Researcher: The target is a bacterial toxin of the RelE family, part of a toxin-antitoxin system. The site is a mostly helical face with adjoining loops, and the binder is a nanobody.

Target: MVNDKWKIEFYKTANDKSSVDEFVDKLDVKVQNKIVEVLGLLTEFGIKLGMPHSKKVTGTPLWELRILGSDNIRIFYITQTGKTFIILHAFQKKKQKTDKKEIKIALDRLLDLKSRNQN

Starting nanobody: QVQLQESGGGLVQPGGSLRLSCAASGFTSNHAYMSWVRQAPGEGREWVSSIDLDDNSGYYDDSVKGRFTIARDNVKNTLYLLMDSLKSDDTAVYYCTTKEIQGWRVPRILVWGQGTQVTVSS

Structure prediction before any mutation:
Amino acid sequence: MVNDKWKIEFYKTANDKSSVDEFVDKLDVKVQNKIVEVLGLLTEFGIKLGMPHSKKVTGTPLWELRILGSDNIRIFYITQTGKTFIILHAFQKKKQKTDKKEIKIALDRLLDLKSRNQN
Amino acid sequence: QVQLQESGGGLVQPGGSLRLSCAASGFTSNHAYMSWVRQAPGEGREWVSSIDLDDNSGYYDDSVKGRFTIARDNVKNTLYLLMDSLKSDDTAVYYCTTKEIQGWRVPRILVWGQGTQVTVSS
């Protein structure tokens, strides 16, 4: 749409594996389409994208992208220089369960990414 | 090939109401949402509202929640935005949008209408 859209990169392990890709590949096509649309909103609107789609995860550098609808898909991401979002973790939130485990996964991946990009 | 045409914009006073329409043709079931986006003079585009095409649930930016209502006529493939309690900050060109899905790894915005002007001034 516009020339200065934000970029999206998916976290990959040192072995070039993406757990986010694998998670999304297993979802129904209808849910995949919703993820594509909301990721498109993130690229179009960048950091201006707020509630209900995105909110800060209190006490962390993470942001939570919410896929609108009844599927309860959540995506943890960070902002990076160069108008880039790094997608760290995607999961289906179960009922009223706390997100502590999922937050830890995203934070561990962030630490891994930082350790590989700097000494 | 989806085509979108907005209408219903105009000049209103603060506190007034408008209903925008978006006629869609060539629409397919491969779309997850239809949305309203607006652009004020000298500003970037802002997402305003989306409707889930599966269950017709509406979602809104906080700045318009409680004042705007998104609705869809599935028979006519027409998207509506009912705007109440309009403020000067709502002045913008309003576009309806949807995306053709080519695969989950390639997000893109494929289709926009030409837009309809909403002006809120005394």

Modeller: Every structure and outcome here is computed rather than measured. Numbering is sequential along each chain and follows no antibody scheme. Each mutant is compared with the baseline, the best design so far.

Researcher: What does L110T do in the nanobody's CDR3?

Modeller: It ranks higher and becomes the baseline. The starting design cannot be placed reliably on the toxin, and the smaller, polar Thr110 has no consistent partner there, so contacts don't explain the gain.

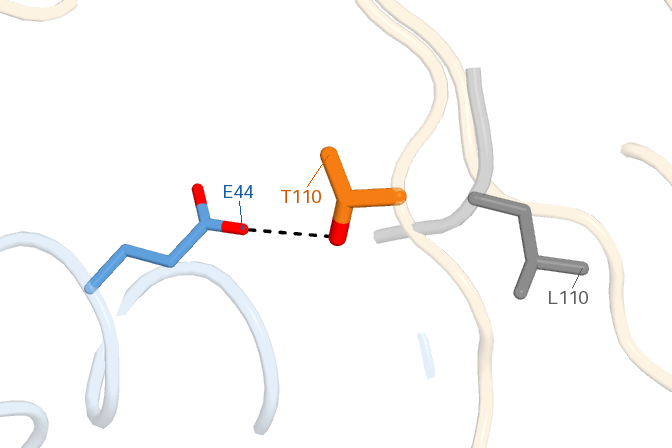
L110T near target Glu44, with the old side chain gray, the new one orange and the target blue. Here and below, any dashes link polar atoms that lie close in one sampled model; some don't hold up in repeat predictions, and the text doesn't count them.

Researcher: And D54Y/T110H?

Modeller: It ranks about level, so the baseline stays. In CDR2, Asp54 forms a salt bridge with target Lys30. Tyrosine instead lies against the toxin's Lys30 and Lys34 and hydrogen-bonds to its Asn33. His110 only grazes the target, while binder Lys99 gains a salt bridge to target Glu37. These exchanges may cancel out.

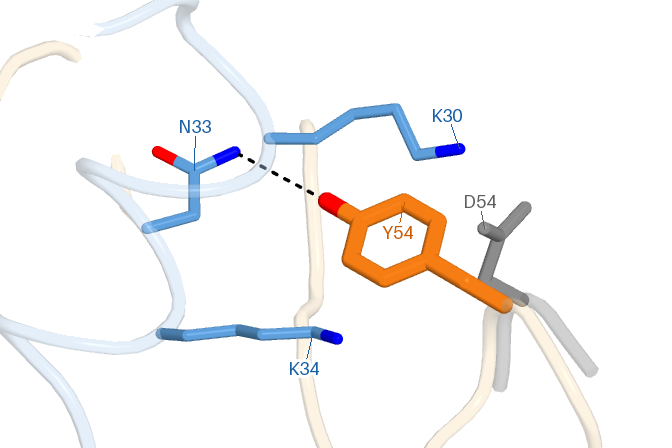
D54Y with target Lys30, Asn33 and Lys34.

Researcher: What about I101R, in CDR3?

Modeller: It is a far poorer predicted binder. Ile101 rests against target Asn33, Val36 and Glu37, whereas with arginine no reliable binding arrangement emerges. A long, charged side chain probably suits the spot beside nonpolar Val36 badly.

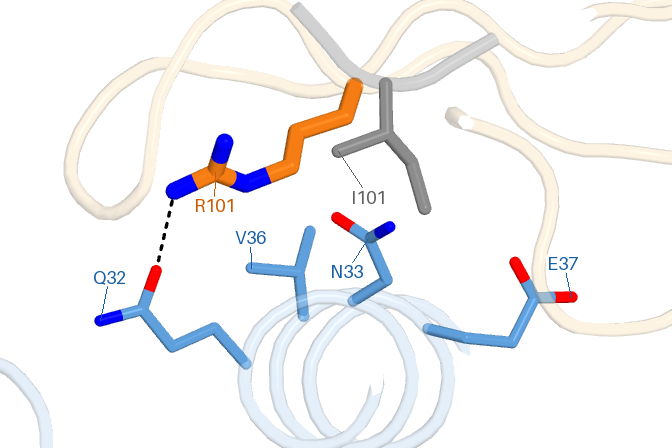
I101R with target Gln32, Asn33, Val36 and Glu37.

Researcher: How does Y59N fare in CDR2?

Modeller: It scores below the baseline. Tyr59 touches target Leu68 and hydrogen-bonds to the backbone of neighbouring Gly69. Asparagine touches the toxin's Pro52 and Leu68 but lacks that bond, while binder Asp54 gains a salt bridge to target Lys34. The shorter side chain may cover these loops less well.

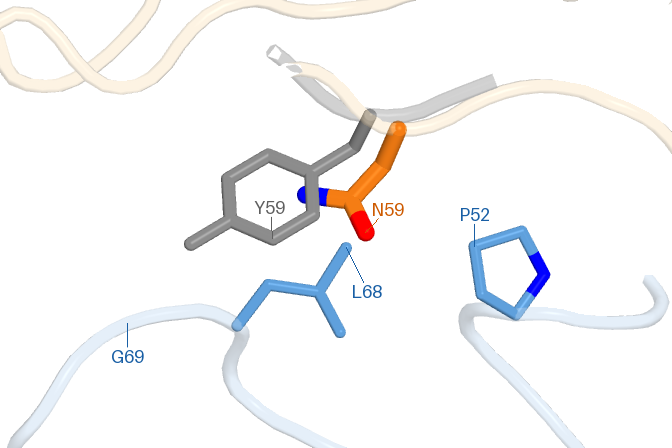
Y59N with target Pro52, Leu68 and Gly69.

Researcher: And W104N, in CDR3?

Modeller: That is predicted to destabilize the complex. Trp104 nestles among target Phe10, Asp21, Val24 and Gln32 and hydrogen-bonds to Asp25. With asparagine, the nanobody's placement becomes uncertain, suggesting that a small amide cannot replace the broad ring.

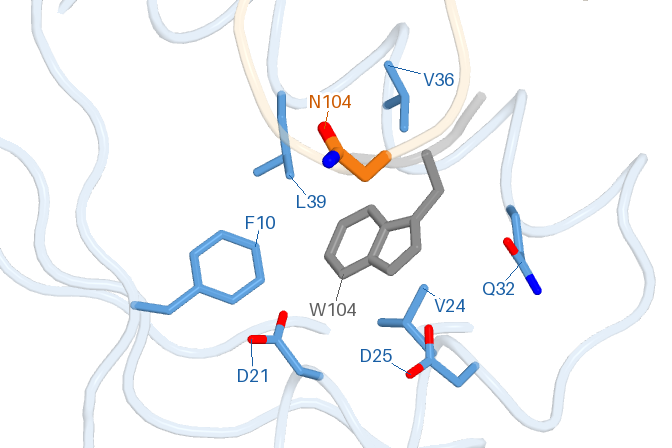
W104N with target residues including Phe10, Asp21, Val24 and Asp25.

Researcher: What happens with R108P, in the same loop?

Modeller: It ranks far higher and is carried forward. Arg108 lies against target Val36 and Gly40, and proline keeps only the Val36 contact, which doesn't explain the gain. Proline restricts the backbone, so it may hold CDR3 in a suitable shape.

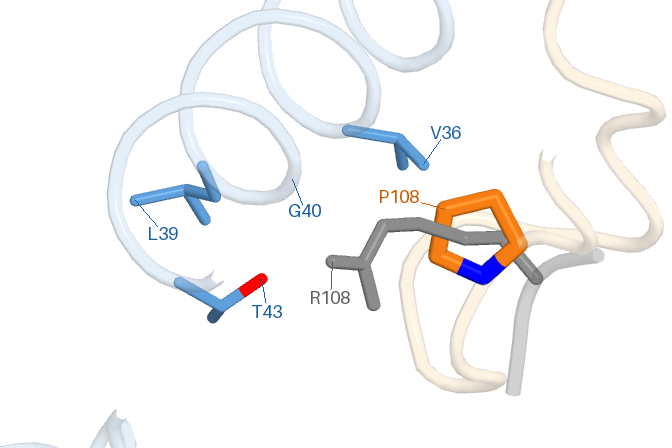
R108P with target Val36, Leu39, Gly40 and Thr43.

Researcher: And Y33G/K99V?

Modeller: This mutant is a better predicted binder and the new baseline. In CDR1, Tyr33 contacts target Lys34, Glu37 and Leu68, hydrogen-bonding to the Leu68 backbone, while glycine merely brushes Glu37. In CDR3, Val99 keeps the lysine's contact with target Glu37 but loses Gly40 and the salt bridge to Glu44.

Meanwhile, binder Pro108 shifts from target Val36 to Gly40, and binder Thr110 settles against target Glu44. Smaller side chains may let the loops seat differently, but neither change can be credited alone.

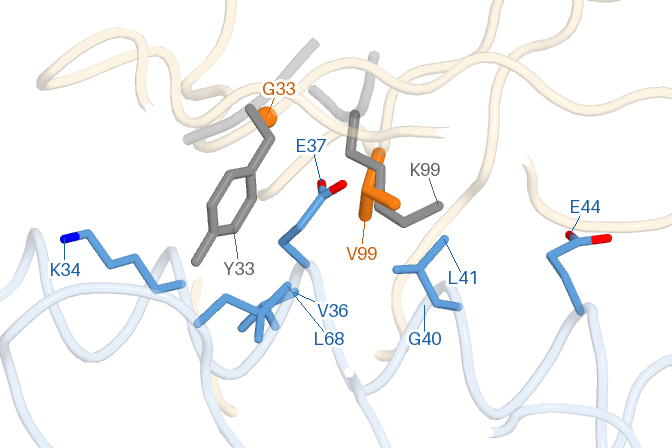
Y33G/K99V with target residues including Lys34, Glu37, Glu44 and Leu68.

Researcher: How about I101Y/T110K?

Modeller: It scores far below the baseline. Tyr101 keeps the isoleucine's contacts with target Asn33 and Val36, reaches Val29 and hydrogen-bonds to Gln32. Lys110 replaces the threonine's hydrogen bond to target Glu44 with a salt bridge and also bonds to Thr43. However, binder Trp104 trades target Asp25 and Gln32 for other contacts, and binder Pro108 leaves target Gly40. The added bulk may displace CDR3, though either change could be responsible.

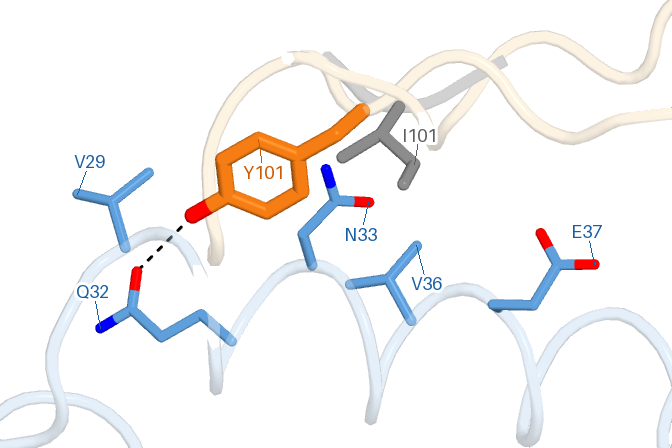
I101Y with target residues including Val29, Gln32, Asn33 and Val36.

Researcher: What does G33Y/Y59M give?

Modeller: It ranks far lower. Tyr33 regains its contacts with target Lys34, Glu37 and Leu68, while Met59 touches target Pro52 and Leu68 without the bond to Gly69. Binder Pro108 slides back to target Val36, and binder Thr110 loses target Glu44. This reverses the earlier shift and hints that Tyr33 hinders that seating, but the methionine may contribute too.

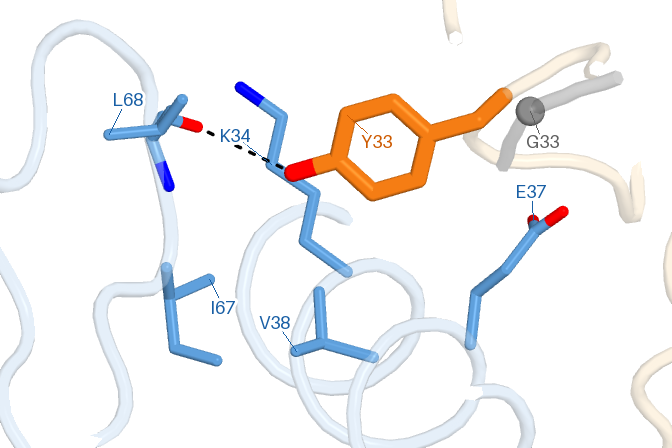
G33Y with target residues including Lys34, Glu37, Val38 and Leu68.

Researcher: And Y59K?

Modeller: It scores about the same, so Tyr59 stays. Like asparagine, lysine touches target Pro52 and Leu68 and loses the Gly69 bond, which therefore seems dispensable here. Contacts don't explain why the two fare differently. Lysine's longer hydrocarbon stem may help, although their baselines also differ.

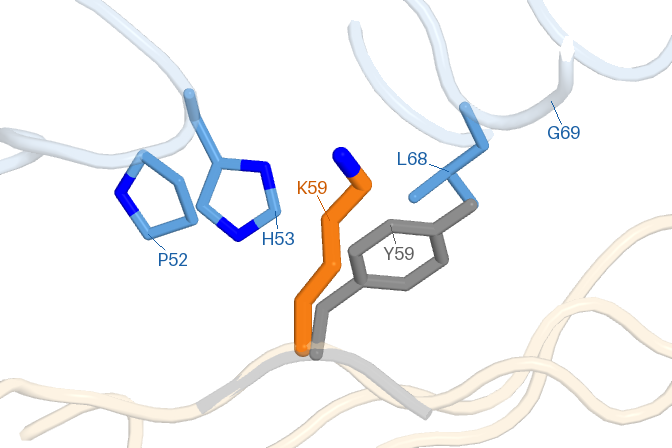
Y59K with target Pro52, His53, Leu68 and Gly69.

Researcher: What about D52Q/R105Y?

Modeller: Predicted stability hardly moves, and neither change is kept. In CDR2, Gln52 exchanges the aspartate's salt bridge with target Lys34 for a hydrogen bond to the Leu68 backbone. In CDR3, Arg105 forms salt bridges with target Asp21 and Asp25, whereas tyrosine lies against both and hydrogen-bonds to Asp25. Binder Trp104 also shifts. The new contacts may compensate for the lost charge pairs.

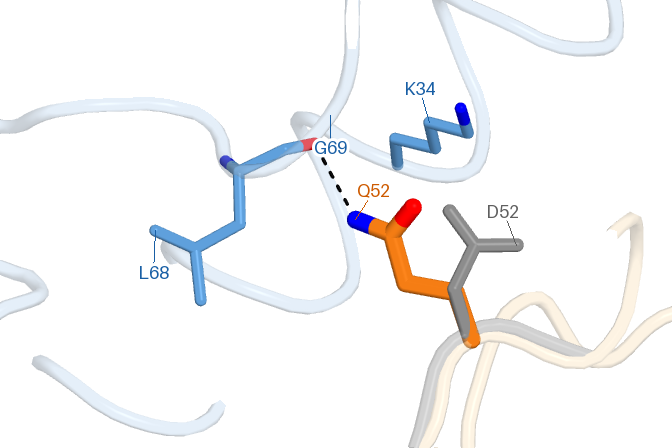
D52Q with target Lys34, Leu68 and Gly69.

Researcher: And D54E?

Modeller: It ranks alongside the baseline, which stands. Aspartate pairs with target Lys30, and the longer glutamate reaches Lys34 as well. The extra salt bridge brings no clear benefit, perhaps because ordering flexible side chains has a cost.

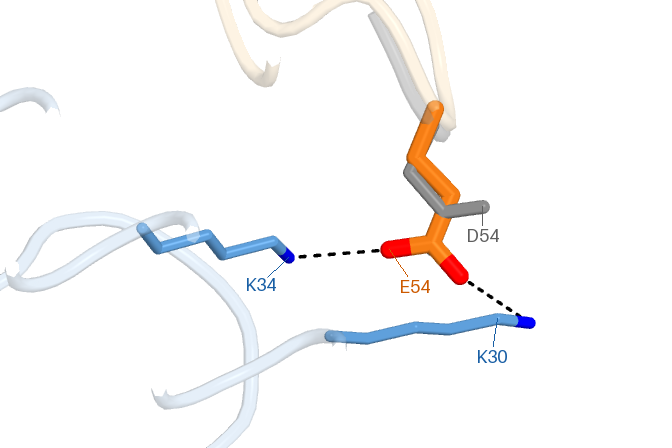
D54E with target Lys30 and Lys34.

Researcher: How does G33K do?

Modeller: It is a comparable predicted binder, so glycine remains. Where Gly33 skims target Glu37, lysine lies along Glu37 and Leu68 and hydrogen-bonds to the Leu68 backbone. There appears to be room for a flexible, positive side chain, but no reward for it.

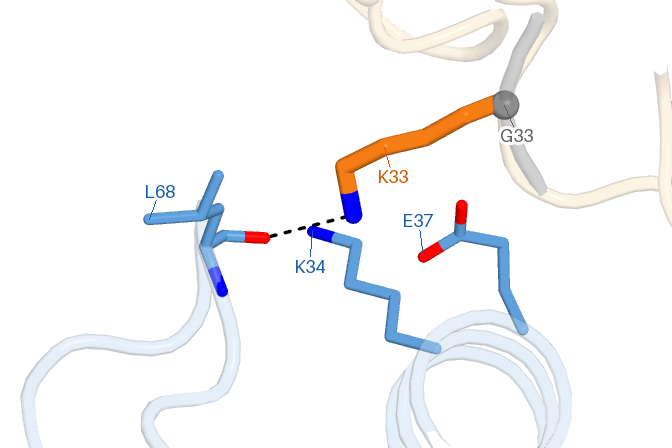
G33K with target Lys34, Glu37 and Leu68.

Researcher: What about V99W?

Modeller: That mutant ranks lower. Tryptophan keeps the valine's contact with target Glu37 and adds Leu41, and binder Pro108 picks up target Val36. But binder Ala32 loses target Lys34, so the large ring may be nudging CDR1 away.

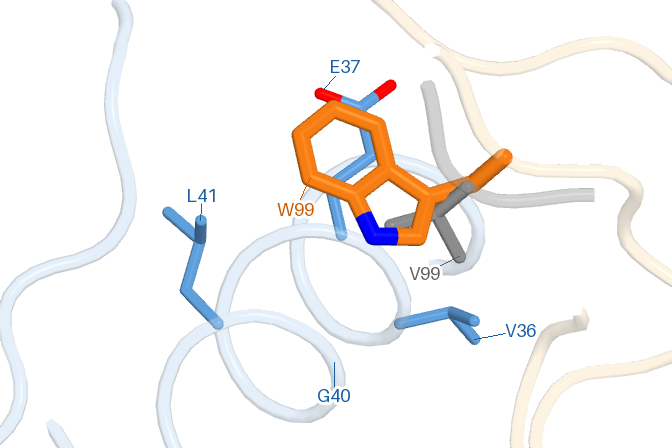
V99W with target Val36, Glu37, Gly40 and Leu41.

Researcher: And I101L?

Modeller: It scores roughly level and is not kept. Leucine retains target Asn33 but loses Val36. Elsewhere, binder Ser29 and Asn30 gain backbone hydrogen bonds with target Lys30 and Asn33, respectively. A nonpolar side chain of similar size seems tolerated.

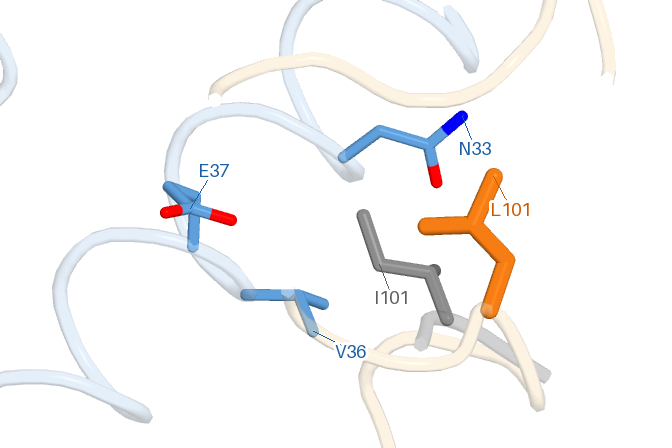
I101L with target Asn33, Val36 and Glu37.

Researcher: What does W104Y do?

Modeller: The ranking is essentially unchanged, and Trp104 stays. Tyrosine likewise meets target Phe10, Asp21, Val24 and Gln32, and it hydrogen-bonds to Asp21 as well as Asp25. Together with W104N, this suggests the site favors an aromatic ring with a hydrogen-bond donor.

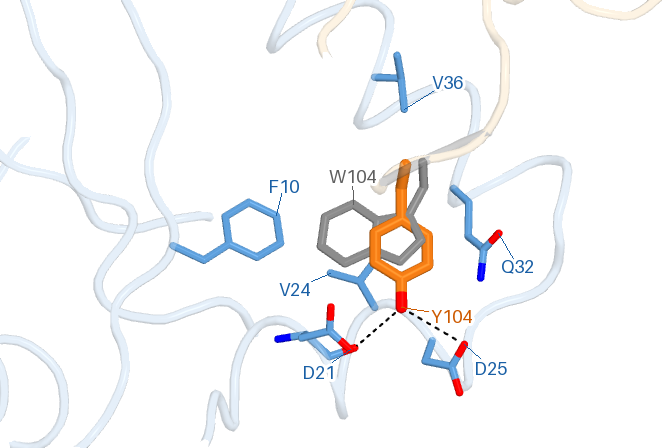
W104Y with target residues including Phe10, Asp21, Val24 and Asp25.

Researcher: And G33E?

Modeller: It is predicted to destabilize the complex. Glutamate reaches target Glu37 and Leu68, putting a negative charge beside the acid that glycine only skims. Since lysine is tolerated here, repulsion is a likelier cause than size.

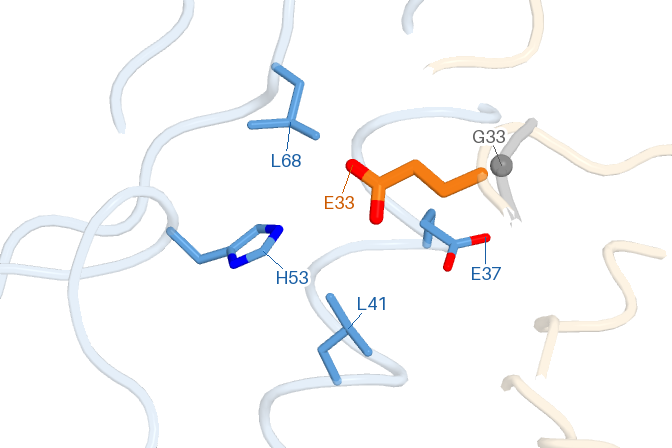
G33E with target Glu37, Leu41, His53 and Leu68.

Researcher: Which design comes out best overall?

Modeller: The one carrying Y33G/K99V/R108P/L110T. It ranks far higher than the start, and its interface is predicted with confidence.

Its sequence: QVQLQESGGGLVQPGGSLRLSCAASGFTSNHAGMSWVRQAPGEGREWVSSIDLDDNSGYYDDSVKGRFTIARDNVKNTLYLLMDSLKSDDTAVYYCTTVEIQGWRVPPITVWGQGTQVTVSS

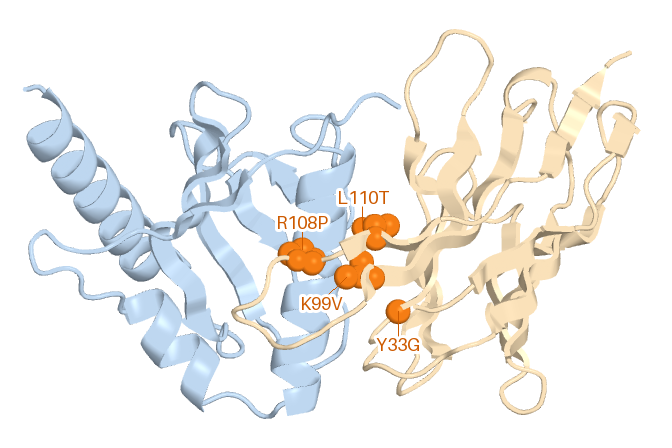
The final complex, with the target pale blue, the binder pale orange and side chains that differ from the start as orange spheres.

Researcher: What does this target want from a binder?

Modeller: The predictions favor a CDR3 fitted closely to the helical face. That means tryptophan or tyrosine at binder position 104, by target Phe10 and Val24, and isoleucine or leucine at 101, by target Asn33. They also favor proline at 108, against target Leu39 and Gly40, threonine at 110, bonded to target Glu44, and a compact valine at 99 paired with glycine or lysine at 33.

Around that core, binder Asp52 and Asp54 meet the toxin's lysines and Arg105 meets its aspartates, though some neutral hydrogen-bonding replacements score similarly. Tyrosine or lysine at 59 covers target Leu68. The framework contributes too, with Val37 and Trp47 on target Phe45 and Trp112 on target Glu44, but no mutant tests these.

The predictions disfavor arginine at 101, asparagine at 59 or 104, tryptophan at 99 and glutamate at 33. Tyrosine at 33 or 101 is also suspect, though only from paired changes. Added contacts alone do not make a better predicted binder, and how the loops sit together seems to matter more.